Student: An aspartate sits right beside an arginine in a surface loop of my target, a WYL domain-containing protein from Kiritimatiellota. I have a nanobody aimed at that loop and the neighbouring strands.

The target is: MIEQMLRQAVLGKNLIEFDYQGGTKVVEPHMVAHNMQGHILLSAWFVRGDRKFNEEGWQEYMLAGISKLKILPETFPKARFGYNPMDDRKYANIQFCL

The starting nanobody is: QVKLQQSGGGLVQPGGSLRLSCAASESISGLNFRGWYRQAPGNQRELVATINSRGYIYYADSVKGRFTISRDNAKNTVYLQMNNLEPGDTAVYYCNLKVLTRDYGLIDYWGQGTQVTVSS

Co-folded model of the target and the binder:
Amino acid sequence: MIEQMLRQAVLGKNLIEFDYQGGTKVVEPHMVAHNMQGHILLSAWFVRGDRKFNEEGWQEYMLAGISKLKILPETFPKARFGYNPMDDRKYANIQFCL
Amino acid sequence: QVKLQQSGGGLVQPGGSLRLSCAASESISGLNFRGWYRQAPGNQRELVATINSRGYIYYADSVKGRFTISRDNAKNTVYLQMNNLEPGDTAVYYCNLKVLTRDYGLIDYWGQGTQVTVSS
């Protein structure tokens, strides 16, 4: 199940690869949370892949749009600058995070 | 360590109502999320409803309009009012507290579980 894989990758600090909106993304997954509209989002740092305009650094990906998810052996050491799970106006629920 | 004590649950006919309660052993400060998950046999545990420390609420689509989450901060307790119950709501319901800390990340606490059975 995609949520179980994302939990493993977030807690293990593994990079992940997935298809999203017609492109392949490789990111550092930081958090899975519900926004105030009830959508489940992956908050992640974009590292490489099919880069769209304005796709640099922090990105939010709807879980419903993620396919072909793979956990890579590559890891990252800690949260990227700007990571702010403590912003209590953004999240109705945090499923898991760093 | 915070302890969560659940109460409520039981057997009810379709269309009936139940109210679940979850009391925390101490007051919870800072950013936190309280709510319920449920697990039917053979399924993974799924999120039902949450209320965060600012009072913002999330409901799963399957329960919107039928379930209502609320809280009483003086009693450190959250409630789930479940109306118009369906056989598909049959599950063990677990209350949950998630506390986000600067030093230890997201810490989960779970209640003991309460069976809800909806059958004729």

Tutor: That aspartate is the target's D88, numbering each chain sequentially rather than by an antibody scheme. Every structure and binding effect here is a computed prediction, not a measurement.

Student: If L106R in CDR3 were the only difference from the starting design, would binding stay the same?

Tutor: No, predicted binding falls steeply. The leucine rests against target I94 and F96, and the arginine candidate has no reliable pose. A charge probably suits that greasy patch poorly.

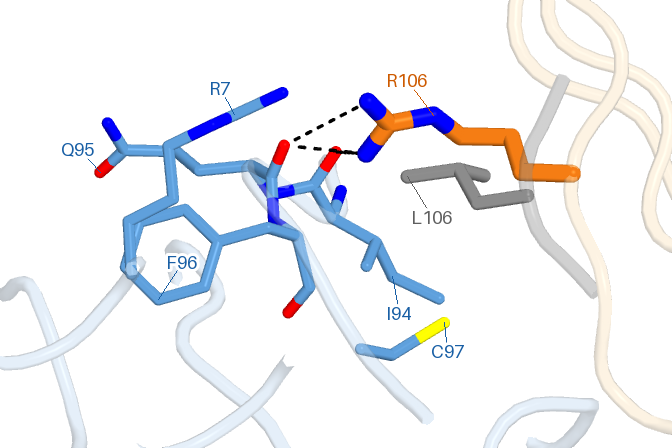
L106R near target I94 and F96, with the old side chain gray, the new one orange and target residues blue. Each close-up shows one of several predicted models, with close polar atoms joined by dashes; a bond that most other predictions lack is treated as absent in the text.

Student: How would binding shift with F33R in CDR1?

Tutor: It would likely weaken greatly. The phenylalanine covers target Y91, A92, N93 and I94, while with arginine the placement becomes uncertain. I infer that this stretch prefers a broad nonpolar partner.

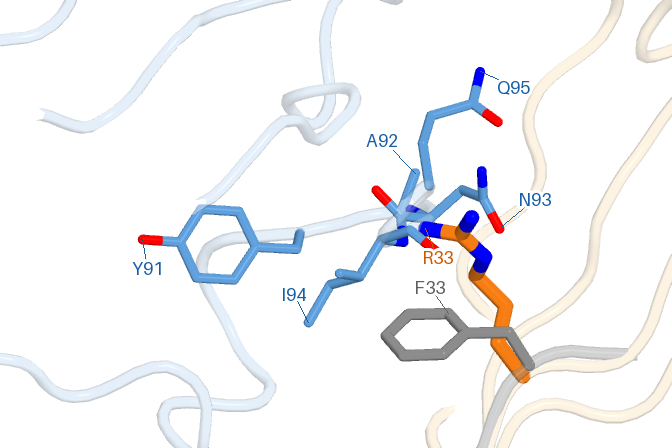
F33R laid onto the earlier pose, near target Y91 through Q95.

Student: Should I order Y56V and Y58F in CDR2 with K98T in CDR3?

Tutor: That candidate is predicted to bind far worse. Y56 lies against target M36, Y58 against target H34 and G38, and the binder's K98 only grazes the target. No convincing complex emerges, so the blame cannot be divided.

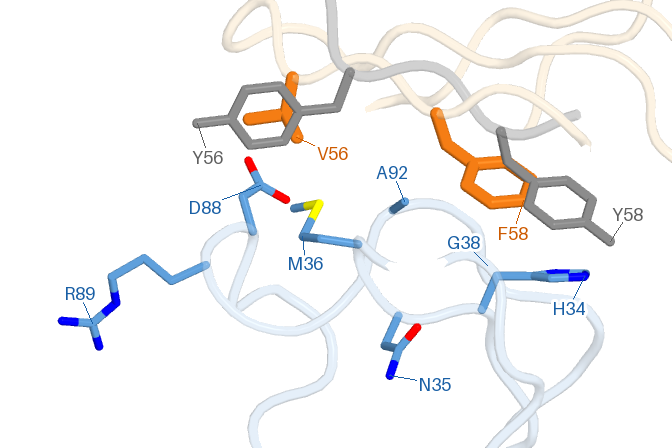
Y58F and Y56V near target H34, M36 and G38.

Student: Would Y58S with L106I leave binding unchanged?

Tutor: No, expect a large drop, with no dependable pose. Serine removes the ring against target H34 and G38, and isoleucine moves the branch point beside target I94 and F96. Either could be responsible.

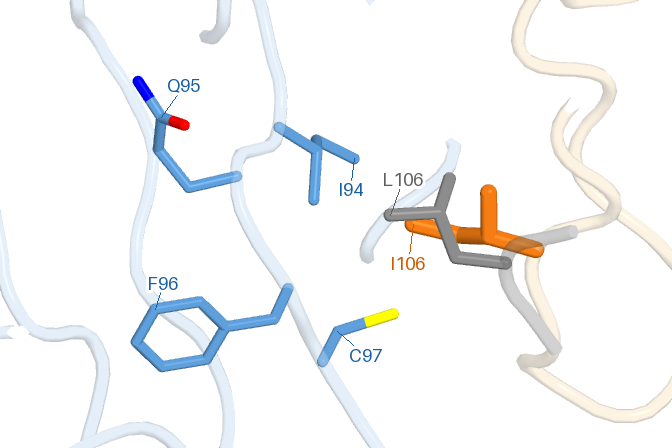
L106I near target I94 and F96.

Student: What would L31F in CDR1 do?

Tutor: Predicted binding strengthens, making this the current lead. Oddly, leucine touches target M86 and D88, whereas phenylalanine holds no lasting contact. Elsewhere, binder L47 reaches target N93 and binder N52 hydrogen-bonds to target D88's backbone, while contacts with target Y91 and Q95 are lost. The benefit may come indirectly, through how the nanobody sits.

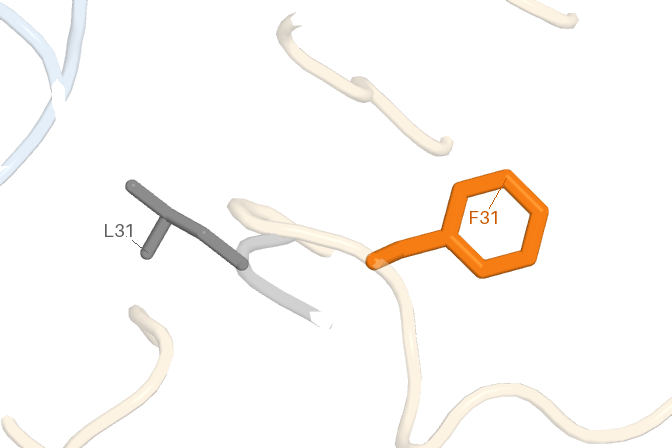
L31F with the old binder laid onto the new pose and no target residue close enough to draw.

Student: Is F33G with R54L and Y56F better or worse than the current lead?

Tutor: Far worse in the prediction, and its position is unresolved. It strips away the ring over target A92, N93 and I94, the CDR2 salt bridge to target D88, and the hydroxyl that can bond to target M36's backbone. No single loss can be blamed.

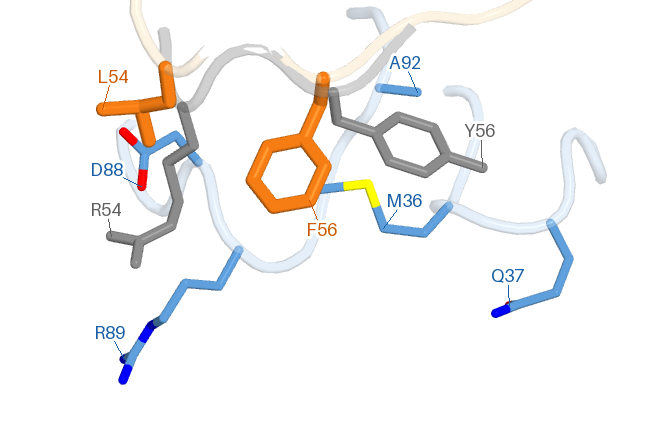
R54L and Y56F laid onto the earlier pose, near target M36, D88 and R89.

Student: If Y56F, Y58M and L100I were the only differences, would binding hold steady?

Tutor: No, modelled binding increases, and all three join the current lead. F56 gives up the hydrogen bond but still covers target M36 and A92. Flexible M58 keeps target H34 and G38 and adds A92. In CDR3, I100 retains target P85 and M86, while Y104 newly settles against target Y83, P85 and M86. Better nonpolar fit is plausible, though the credit is shared.

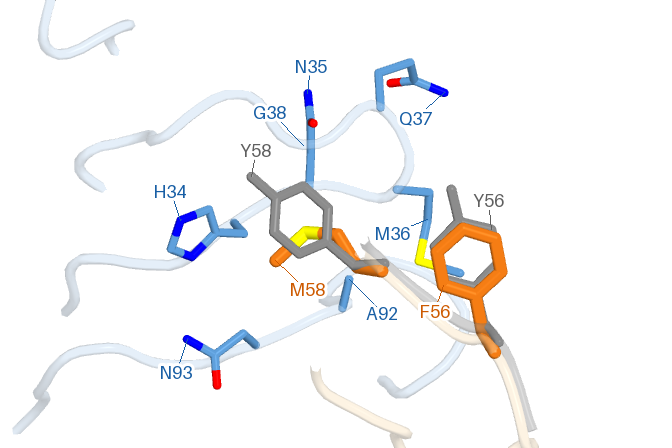
Y58M and Y56F near target H34, M36, G38 and A92.

Student: How would binding respond to M58V?

Tutor: It would probably not shift. Valine reaches the same target residues, H34, G38 and A92, suggesting a smaller nonpolar side chain suffices. The current lead keeps methionine.

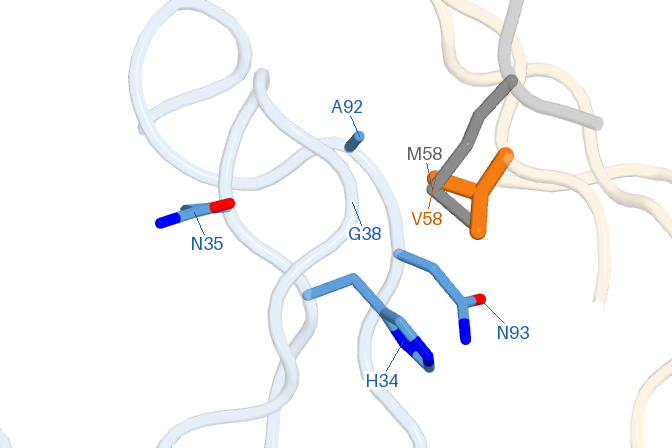
M58V near target H34, G38 and A92.

Student: Is L106P worth ordering?

Tutor: Its predicted binding is much worse. Leucine now touches target I94 and C97, but proline keeps only C97, and binder Y104 slips off target Y83 and P85. Proline's short, rigid ring may distort CDR3.

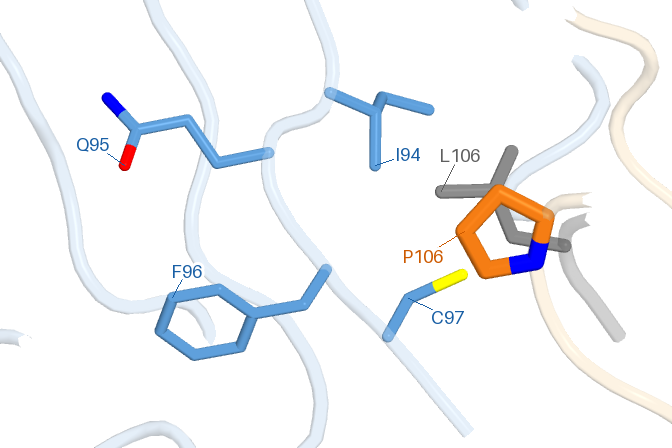
L106P near target I94 and C97.

Student: Would binding stay the same with T50S in CDR2 plus L106F?

Tutor: No, computed binding decreases sharply. Serine keeps threonine's contact with target N93. Phenylalanine holds target C97 but trades I94 for F96. Leaving I94 may be costly, although the serine could contribute too.

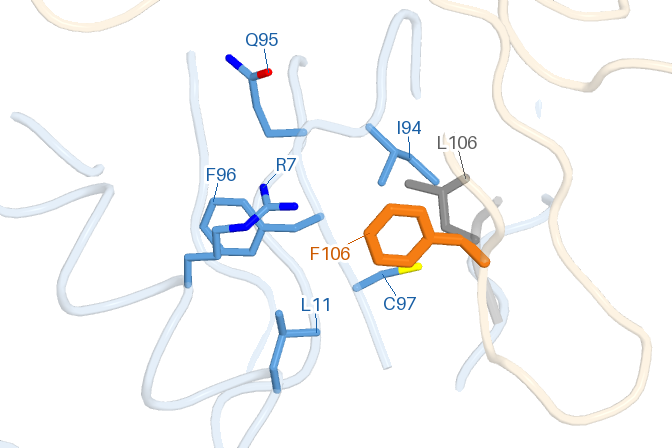
L106F near target I94, F96 and C97.

Student: Which way would M58F move binding?

Tutor: It would likely weaken. The ring keeps target H34 and G38 but misses A92, as tyrosine does. Methionine and valine both reach A92, so aliphatic shapes seem to fit better.

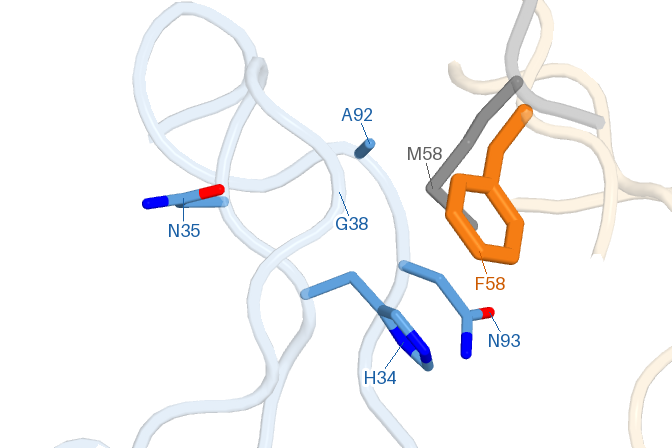
M58F near target H34, G38 and A92.

Student: I'm weighing an order for R54H, Y104F and L106F together. Better or worse?

Tutor: Much worse, by prediction, with no trustworthy arrangement. Histidine is shorter and mostly neutral, a poor substitute opposite target D88. The other replacements alter side chains against target Y83, P85 and M86, and against I94 and C97. Their effects cannot be separated.

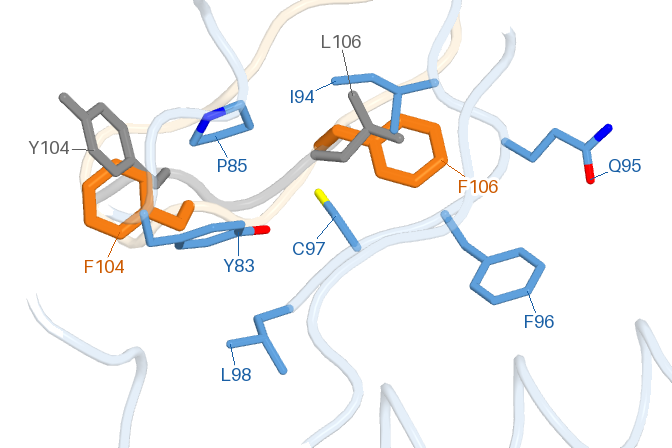
Y104F and L106F near target Y83, P85, I94 and C97.

Student: If only D103G and Y104L in CDR3 changed, would binding be the same?

Tutor: No, predicted binding rises, and both enter the current lead. Position 103 stays clear of the target either way, and leucine abandons tyrosine's contacts with target Y83, P85 and M86. Binder I100 gains target I94, but other contacts vanish, so the contacts do not readily explain the gain.

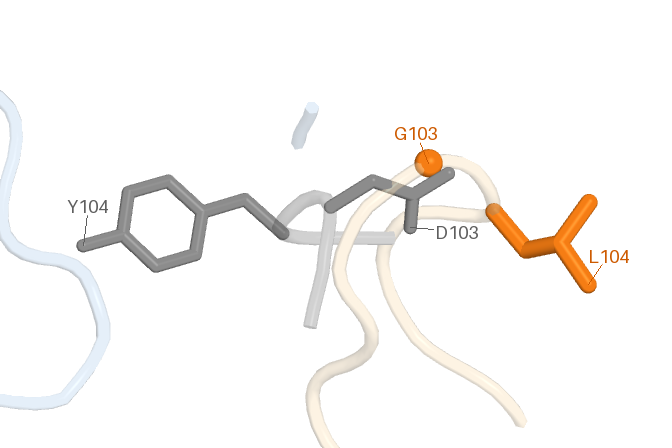
Y104L and D103G with the old binder laid onto the new pose and no target residue close enough to draw.

Student: How would binding shift with N32R in CDR1, plus S53I and F56L in CDR2?

Tutor: It would likely weaken. R32 goes beyond asparagine's glancing touch, leaning on target M86 and forming a salt bridge with target D88, but binder R54 loses its own bridge. I53 touches target D88 as serine does, and L56 keeps target M36 but drops A92. The arginines may compete for one partner.

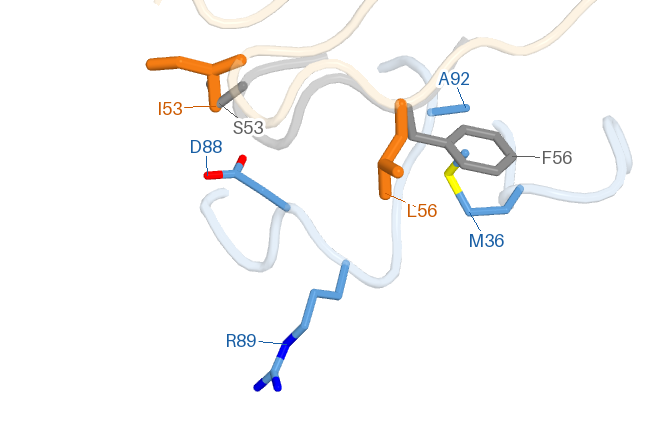
F56L and S53I near target M36, D88 and A92.

Student: Would F33V, F56L and I100V make a better or worse order?

Tutor: Far worse, according to the prediction. V33 keeps target N93 but loses A92 and I94. L56 holds target M36 but exchanges A92 for R89, while V100 preserves isoleucine's partners. Shrinking all three probably leaves the strand poorly covered.

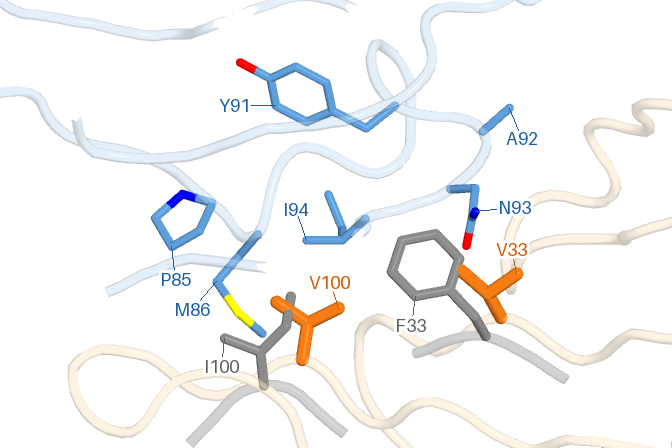
I100V and F33V near target P85, M86, A92, N93 and I94.

Student: Would S53A, R54Y and I100V leave binding as it is?

Tutor: No, expect it to fall heavily. A53 still touches target D88. Y54 stays against target D88 and R89 but loses arginine's salt bridge and backbone hydrogen bond to D88, and V100 lets go of target I94. Those losses presumably outweigh removing a positive charge near target R89.

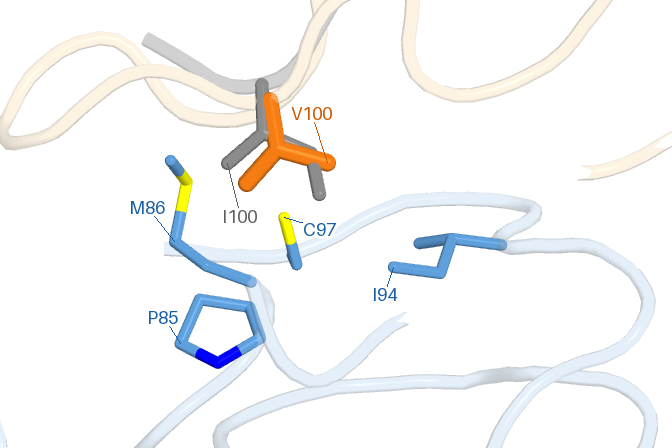
I100V near target P85, M86 and I94.

Student: Which design comes out best overall?

Tutor: The one carrying L31F, Y56F, Y58M, L100I, D103G and Y104L. It has a confidently modelled interface and is predicted to bind far better than the start.

Its sequence is: QVKLQQSGGGLVQPGGSLRLSCAASESISGFNFRGWYRQAPGNQRELVATINSRGFIMYADSVKGRFTISRDNAKNTVYLQMNNLEPGDTAVYYCNLKVITRGLGLIDYWGQGTQVTVSS

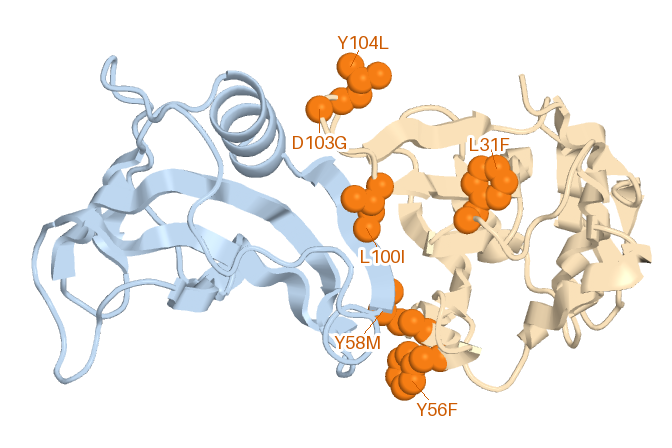
The final complex, with the target pale blue, the binder pale orange and side chains differing from the start as orange spheres.

Student: So what does this target want?

Tutor: The predictions favor nonpolar cover around target A92 and I94, with polar contacts at the D88 loop. On the binder, that means phenylalanine at 33 across the strand, phenylalanine at 56 against target M36, methionine or valine at 58 near target H34, and isoleucine at 100 and leucine at 106 against target I94. Binder N52 bonds to the loop's backbone and R54 pairs with target D88. F31, and G103 with L104, seem to help indirectly.

They disfavor arginine at 33 or 106, proline at 106 and phenylalanine at 58. Shrinking 33, removing R54 or trying other residues at 106 also looks risky, though that evidence comes only from combined replacements.